# Designing a minibinder against a fungal complex I subunit

The target is NADH dehydrogenase [ubiquinone] 1 beta subcomplex subunit 7 from Fungi, a part of mitochondrial respiratory complex I. The binder is a 75-residue minibinder. Both chains are numbered from their first residue.

Target sequence: MSVPATQATESEMAKARLPIEYRDVCSKMLISLNKCRGETFYLPWKCENERHEYEKCQYDDFKRRAAAKKAQDEE

Starting binder: GNGGPSVLSPEIKALAKRFIADKIEEEGIESEAEMTQIFIKKVAEEGSSDPALVAQYLKEAKEIIREVFRELRAQ

Co-folded model of the target and the binder:
Amino acid sequence: MSVPATQATESEMAKARLPIEYRDVCSKMLISLNKCRGETFYLPWKCENERHEYEKCQYDDFKRRAAAKKAQDEE
Amino acid sequence: GNGGPSVLSPEIKALAKRFIADKIEEEGIESEAEMTQIFIKKVAEEGSSDPALVAQYLKEAKEIIREVFRELRAQ
């Protein structure tokens, strides 16, 4: 409960050579997506589940950050 | 085509280009035809029921392969 299932460990992020701007709570989903893309030669109809999970994570994270910003501004 | 649907976004094309360059180096691939055949074999192994998507993907992949070999021969 303290660490989302969508977040990679620091070791995983370093091994995948993720740019610093992608080292967020969705990093595990991004690593999985990139691995799938390479394994399937970037075929555009492959990795749909991994893409969906990553995009859903990004949207949920955006909503959480927007709500936190709104609460901060109302103080 | 400038109005035709691309199946690989610019971001994905950049990733695929790096993937192709890495694969050429790792496997000692010496020609565009050789690399293209590897892609054709991969598509057959992964399968697809939409031949139009396959044709467009292979067209875009062949263009990337040509770019990589052109760059390798320039330097």
């Amino acid at each position: 409960m303290s660490v989302p299932a969508t977040q990679a460990t620091e070791s995983e992020m370093a091994k995948a050579r993720l740019p610093i701007e992608y080292r967020d709570v969705c990093s595990k989903m991004l690593i999985s997506l990139n691995k799938c893309r390479g394994e399937t030669f970037y075929l555009p109809w492959k990795c749909e589940n991994e893409r969906h999970e990553y995009e859903k994570c990004q949207y949920d994270d955006f909503k959480r950050r927007a709500a936190a910003k709104k609460a901060q501004d109302e103080e | 085509g400038n109005g035709g649907p691309s199946v690989l976004s610019p971001e994905i094309k950049a990733l695929a280009k790096r993937f192709i360059a890495d694969k050429i180096e790792e496997e000692g691939i010496e020609s565009e035809a050789e690399m293209t055949q590897i892609f054709i074999k991969k598509v057959a192994e992964e399968g697809s029921s939409d031949p139009a998507l396959v044709a467009q993907y292979l067209k875009e992949a062949k263009e990337i392969i040509r770019e990589v070999f052109r760059e390798l021969r320039a330097q």

## The site

The starting binder sits on the end of a target helix (R37, G38, E39, T40) and the loop that follows it (F41, Y42, L43, P44, W45, K46). This surface is rich in aromatic and other nonpolar side chains, with charge at its edges.

Three binder helices cover it. On helix 1, I12, L15, A16 and F19 pack against target Y42, with I12 also reaching R37 and F19 also touching G38 and F41. K23 lies on F41. On helix 2, I38 and F39 cover F41, K42 hydrogen-bonds through its side chain to the backbone of E39, and E46 forms a salt bridge with K46. On helix 3, L53 and V54 pack on W45, while Y57 touches L43 and P44 and hydrogen-bonds to the backbone of F41. V7, in the loop before helix 1, rests on P44.

Each verdict below comes from scoring the interface of a predicted structure, so structures and outcomes alike are computed, not measured. Each variant is compared with the parent, the best design so far.

## A16L

The model says A16L strengthens the interface with the target, and the variant becomes the parent. Position 16 is on helix 1, facing target Y42. Both alanine and leucine pack there, so the list of contacts is unchanged. Leucine's larger nonpolar side chain probably offers the tyrosine ring more surface.

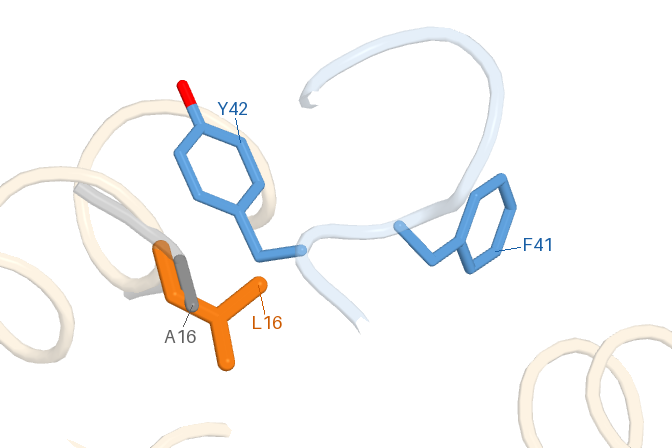
A16L in close-up, with the old side chain gray, the new one orange and target residues F41 and Y42 blue. The close-ups each come from a single predicted structure, whose polar contacts are dashed; only those that persist from model to model count as bonds in the text.

## G3S/S49K

Predicted affinity after G3S/S49K stands level with that of the parent, which is kept. Both positions are in loops, and neither has a steady target contact beforehand. S3 gains none, and K49 only grazes target W45. With so little contact made or lost, a flat result is unsurprising.

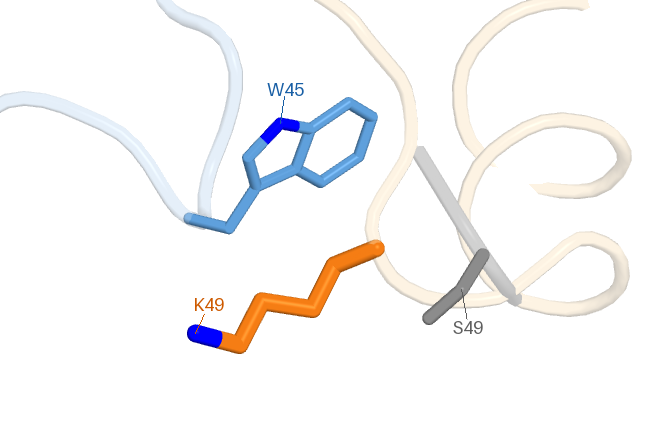
The S49K change, shown with target residue W45.

## F19Y

The computed call on F19Y is far worse, so the parent stays. F19 is on helix 1, packed on target G38, F41 and Y42. Y19 keeps the two aromatic neighbors but loses G38. Elsewhere, binder D22 gains a salt bridge with target R17, and E46 loses its backbone hydrogen bond to K46. The likely problem is the added hydroxyl, a polar group in a mostly nonpolar contact.

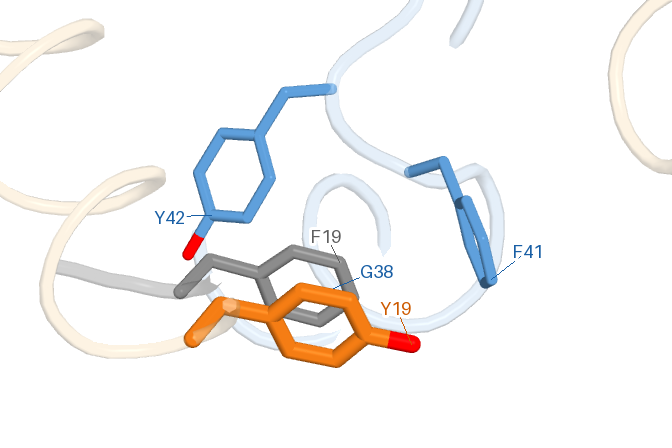
The F19Y change, shown with target residues G38, F41 and Y42.

## K42W/E46Y

In the K42W/E46Y mutant, target binding is predicted to be greatly diminished, and the parent is kept. Both residues are on helix 2. K42 hydrogen-bonds to the backbone of target E39 and packs on T40 and F41; E46 pairs with K46 and packs on L43. The model cannot place either new aromatic side chain with confidence. Losing two charged side chains with polar partners may explain the drop, but the pair cannot be separated.

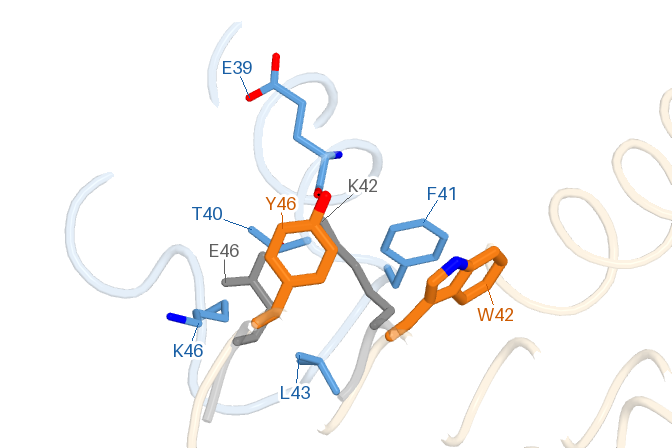
The K42W and E46Y changes, shown with target residues E39, T40, F41, L43 and K46.

## F39Y

The model says F39Y weakens the interface by a large margin, and the parent stands. F39, on helix 2, packs on target F41, and so does Y39. L53 even gains a contact with P44. The contacts therefore don't explain the result. The hydroxyl, the only chemical difference, may be poorly suited to these nonpolar surroundings.

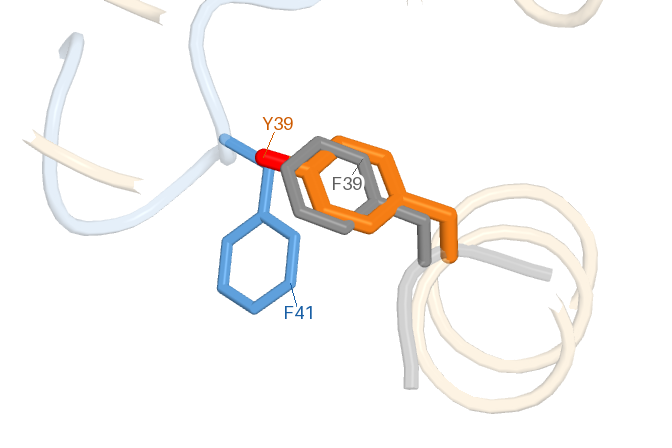
The F39Y change, shown with target residue F41.

## G47P

Predicted affinity after G47P stands about level with the parent's, so nothing is carried forward. Position 47 is in the loop after helix 2, where the glycine's backbone hydrogen-bonds to target W45. Proline keeps that bond in the model. Nearby, the backbone of E46 switches its hydrogen bond from K46 to W45, and L53 gains P44. Preserving the local contact is consistent with the small effect.

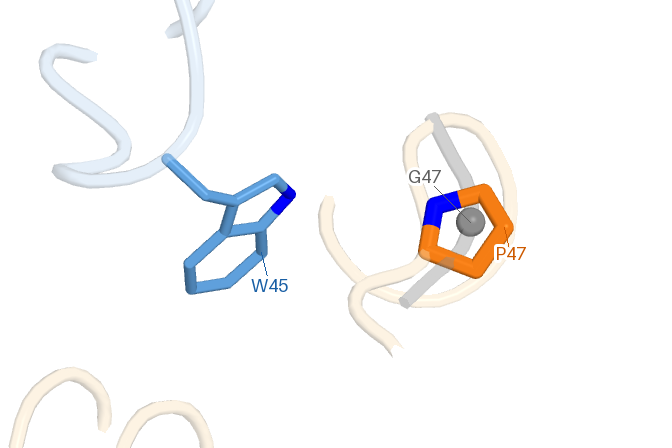
The G47P change, shown with target residue W45.

## L16W

The computed call on L16W is far worse, and L16 stays in the parent. Both side chains pack on target Y42. Around W16, E11 gains Y22 and Y57 gains Y42, but K23 loses F41, K42 loses its hydrogen bond to the backbone of E39, and E46 loses its backbone bond to K46. Tryptophan's bulk is probably too much here, disturbing neighbors that already fit.

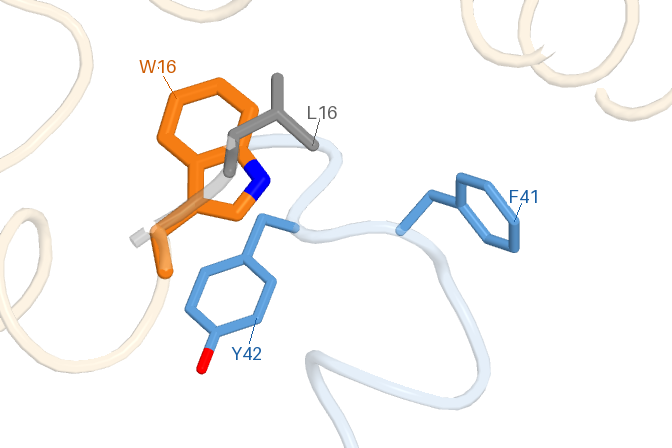
The L16W change, shown with target residues F41 and Y42.

## S48L/L53V

In the S48L/L53V mutant, target binding is predicted to be preserved, and the parent is unchanged. S48, in the loop after helix 2, packs on target W45 in the parent; L48 has no steady contact. On helix 3, V53 still packs on W45, as L53 does. Keeping a nonpolar side chain at 53 may help hold the result steady, though the two changes were tried only together.

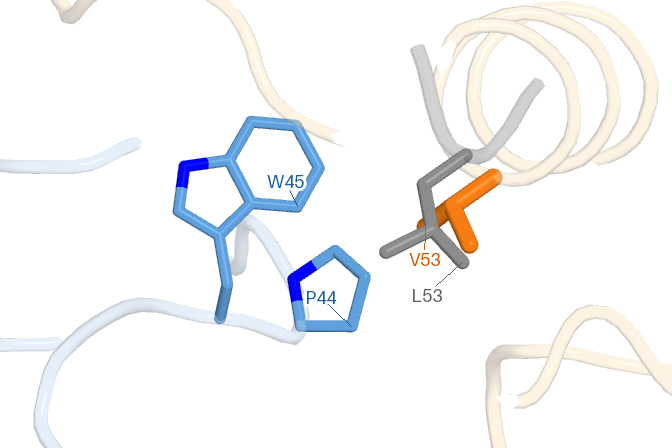
The L53V change, shown with target residues P44 and W45.

## F19V

The model says F19V weakens the interface severely, so F19 remains. The phenylalanine covers target G38, F41 and Y42, whereas V19 only brushes Y42. A new L53 contact with P44 does not make up for this. Valine is nonpolar but much smaller and has no ring, which probably leaves the aromatic patch uncovered.

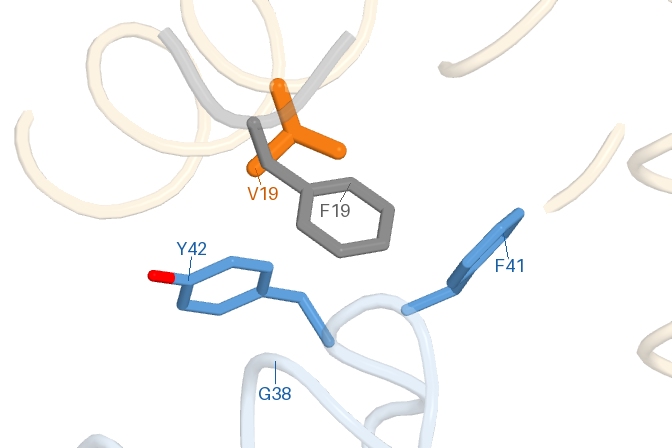
The F19V change, shown with target residues G38, F41 and Y42.

## L15W/E46N

Predicted affinity after L15W/E46N stands far above that of the parent, and the variant takes its place. On helix 1, L15 touches only Y42; W15 reaches P19, Y22, L30, N34 and Y42. On helix 2, N46 still packs on L43 and K46 but gives up the salt bridge and the backbone hydrogen bond to K46.

Elsewhere, E11 gains a hydrogen bond to Y22, R18 gains bonds to the backbone of A16 and R17, and I12 loses Y42. The large tryptophan surface is a plausible source of the gain, but this variant alone cannot divide the credit.

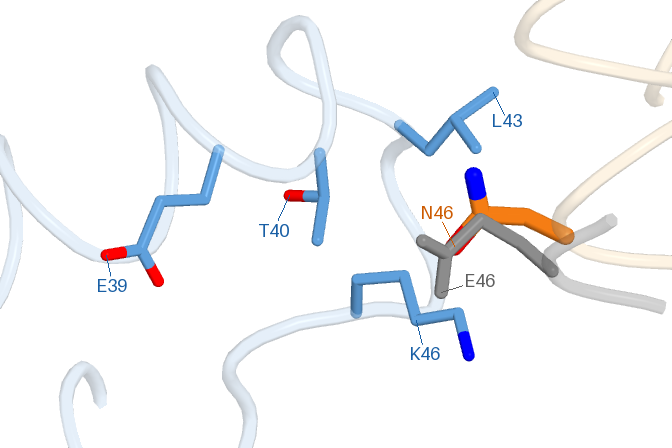
The E46N change, shown with target residues E39, T40, L43 and K46.

## F19I/I38A

The computed call on F19I/I38A is far worse, and the parent stays. F19 packs on target G38, F41 and Y42, and I38, on helix 2, packs on F41. Neither replacement is placed with confidence. Both are smaller than what they replace, so lost nonpolar cover is a reasonable inference, with the shares unknown.

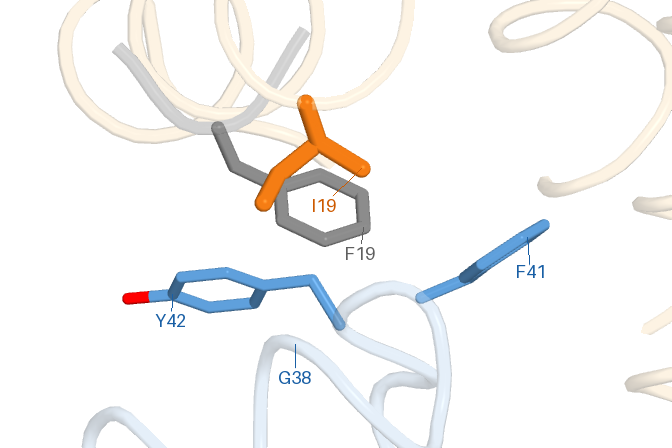
The F19I change, shown with target residues G38, F41 and Y42.

## G3S/S49K, on the current parent

In this G3S/S49K mutant, target binding is again predicted to be preserved, and the parent is kept. Neither loop residue has a steady target contact before or after. The changes appear to lie outside the working interface.

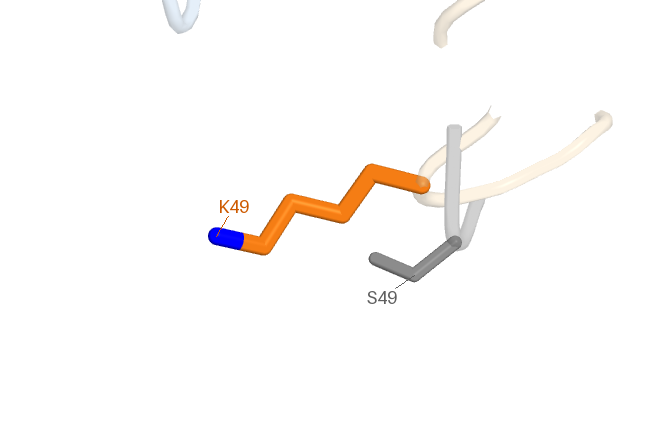
The S49K change on the current parent, with no target residue close enough to be drawn.

## S48Y

The model says S48Y leaves the interface about as strong as before, so it is not carried forward. Serine and tyrosine both pack on target W45 from the loop, and L8 gains a contact with P44. The larger aromatic ring brings no clear predicted benefit, and the contacts don't show why.

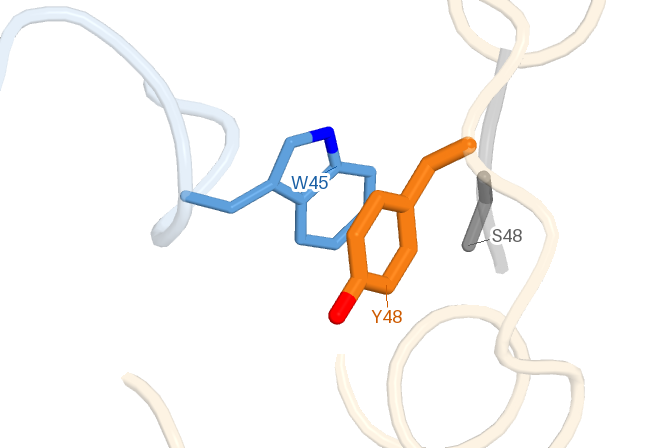
The S48Y change, shown with target residue W45.

## W15M

Predicted affinity after W15M stands far below the parent's, and W15 is retained. M15 keeps Y42 but loses P19, Y22, L30 and N34. E11 loses its hydrogen bond to Y22, R18 loses its bond to the backbone of A16, and I12 trades R37 for Y42. Methionine is nonpolar but lacks tryptophan's broad aromatic surface, a likely reason for the loss.

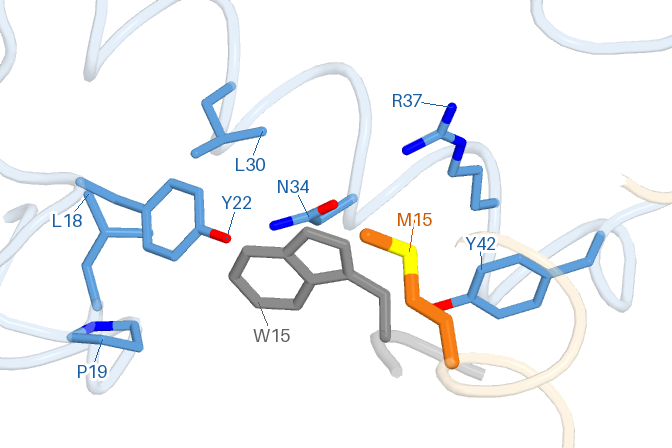
The W15M change, shown with target residues L18, P19, Y22, L30, N34, R37 and Y42.

## W15L/L16V

The computed call on W15L/L16V is far worse, and the parent holds. L15 and V16 both pack on Y42, but the other four target contacts of W15 vanish. R18 loses its bond to the backbone of R17, D22 loses its salt bridge with R17, and I12 again trades R37 for Y42. Both side chains shrink, which probably reduces cover, though the pair hides each one's share.

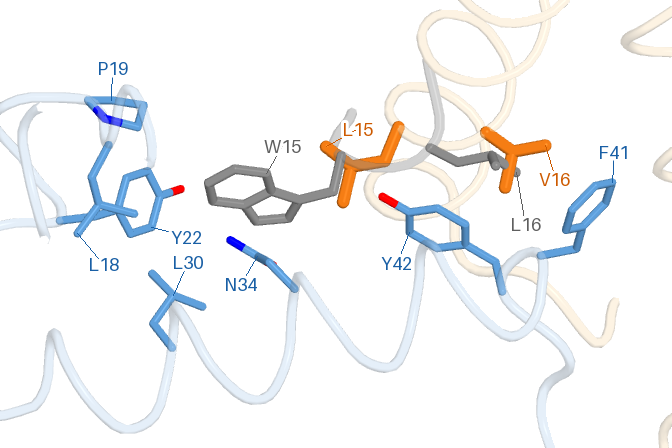
The W15L and L16V changes, shown with target residues L18, P19, Y22, L30, N34, F41 and Y42.

## W15I

In the W15I mutant, target binding is predicted to be greatly diminished, so the tryptophan stays. I15 retains only Y42. R18 loses its bonds to the backbone of A16 and R17, and I12 swaps R37 for Y42, while V43 gains W45. As with methionine, a smaller side chain without a ring seems unable to cover the same area.

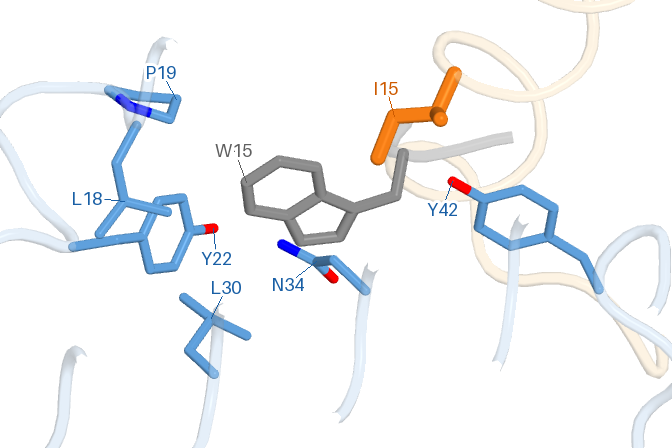
The W15I change, shown with target residues L18, P19, Y22, L30, N34 and Y42.

## S49K

The model says S49K, now on its own, leaves the interface essentially as strong as the parent's, which is kept. S49 has no steady target contact, whereas K49 packs on W45. That extra contact brings no clear predicted gain, and the contacts don't say why.

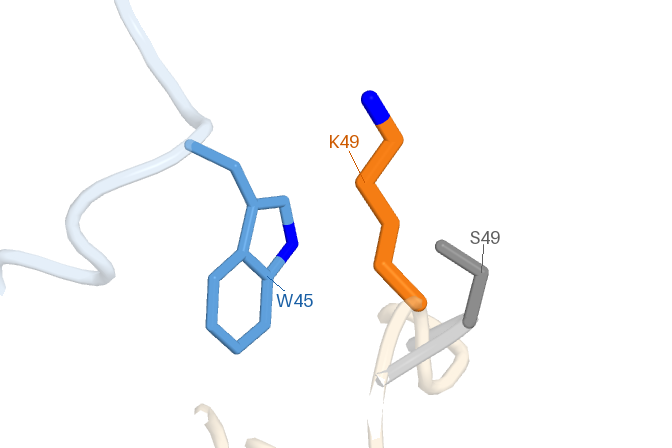
The S49K change alone, shown with target residue W45.

## N46D/Y57V

Predicted affinity after N46D/Y57V stands far below that of the parent, which remains. N46 packs on L43 and K46; D46 instead makes a backbone hydrogen bond to W45. On helix 3, Y57 packs on L43 and P44 and hydrogen-bonds to the backbone of F41, while V57 packs on P44 and W45. Valine cannot make a side-chain hydrogen bond, which may contribute, but the pair leaves the cause open.

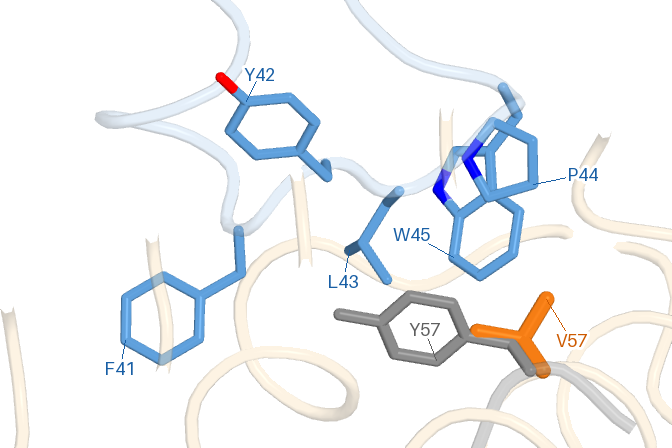
The Y57V change, shown with target residues F41, Y42, L43, P44 and W45.

## E11D/D22A

The computed call on E11D/D22A is worse, and the parent is kept. Both positions are on helix 1. E11 hydrogen-bonds to target Y22, which the shorter D11 scarcely reaches. D22 forms a salt bridge with target R17, which alanine cannot. R18 also loses its backbone bonds to A16 and R17. Lost polar contacts fit the result, without showing which change matters more.

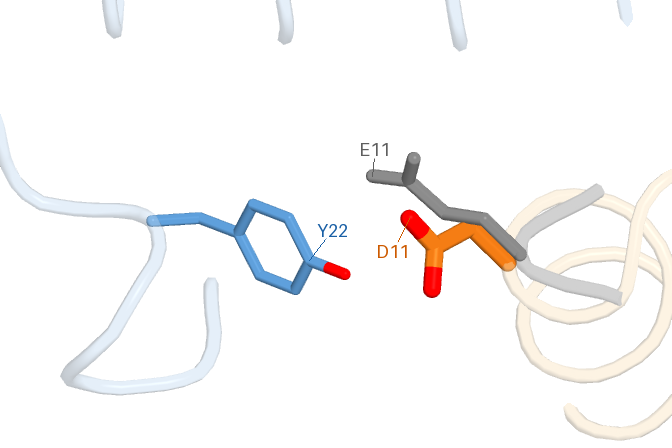
The E11D change, shown with target residue Y22.

## The final design

The best design carries A16L, L15W and E46N, and its predicted affinity is far above that of the start.

Final binder: GNGGPSVLSPEIKAWLKRFIADKIEEEGIESEAEMTQIFIKKVAENGSSDPALVAQYLKEAKEIIREVFRELRAQ

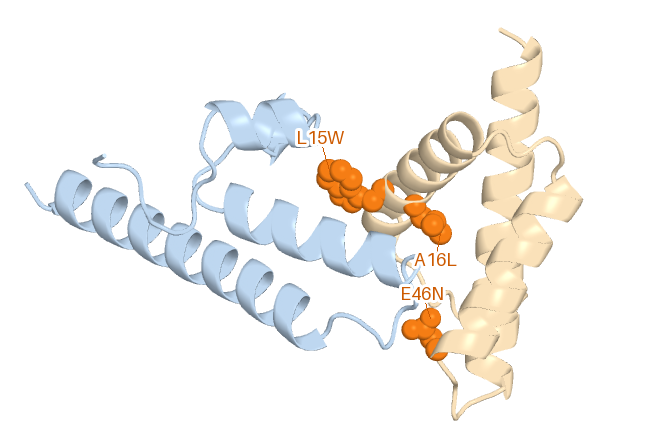
The whole final complex, with the target pale blue, the binder pale orange and the side chains that differ from the start shown as orange spheres.

## What this target wants from a binder

The predictions favor broad nonpolar cover over the target's aromatic patch. At position 15 they favor tryptophan, which spans P19, Y22, L30, N34 and Y42; methionine and isoleucine each fall far short, as does leucine when paired with L16V. At 16, beside Y42, leucine is favored over both the smaller alanine and the bulkier tryptophan.

Positions 19 and 39 want phenylalanine. Adding a hydroxyl is predicted to cost a great deal at either, and so is shrinking F19 to valine. I38 probably helps cover F41, but it was changed only alongside F19.

Around the patch, polar partners seem to matter. K42 reaches the backbone of E39, Y57 that of F41, E11 bonds to Y22, and D22 pairs with R17. Each was tested only in a pair, so their separate worth is unsettled. At 46, asparagine is compatible with the best design, but its own effect was never isolated.

Loop positions 47 and 49 tolerate change in the predictions, as does 48, at least to tyrosine; position 3 does too, in pairs with S49K. The things to avoid are hydroxyls on the core phenylalanines, small side chains at 15 and 19, and excess bulk at 16. An added contact, by itself, is no promise of stronger predicted binding.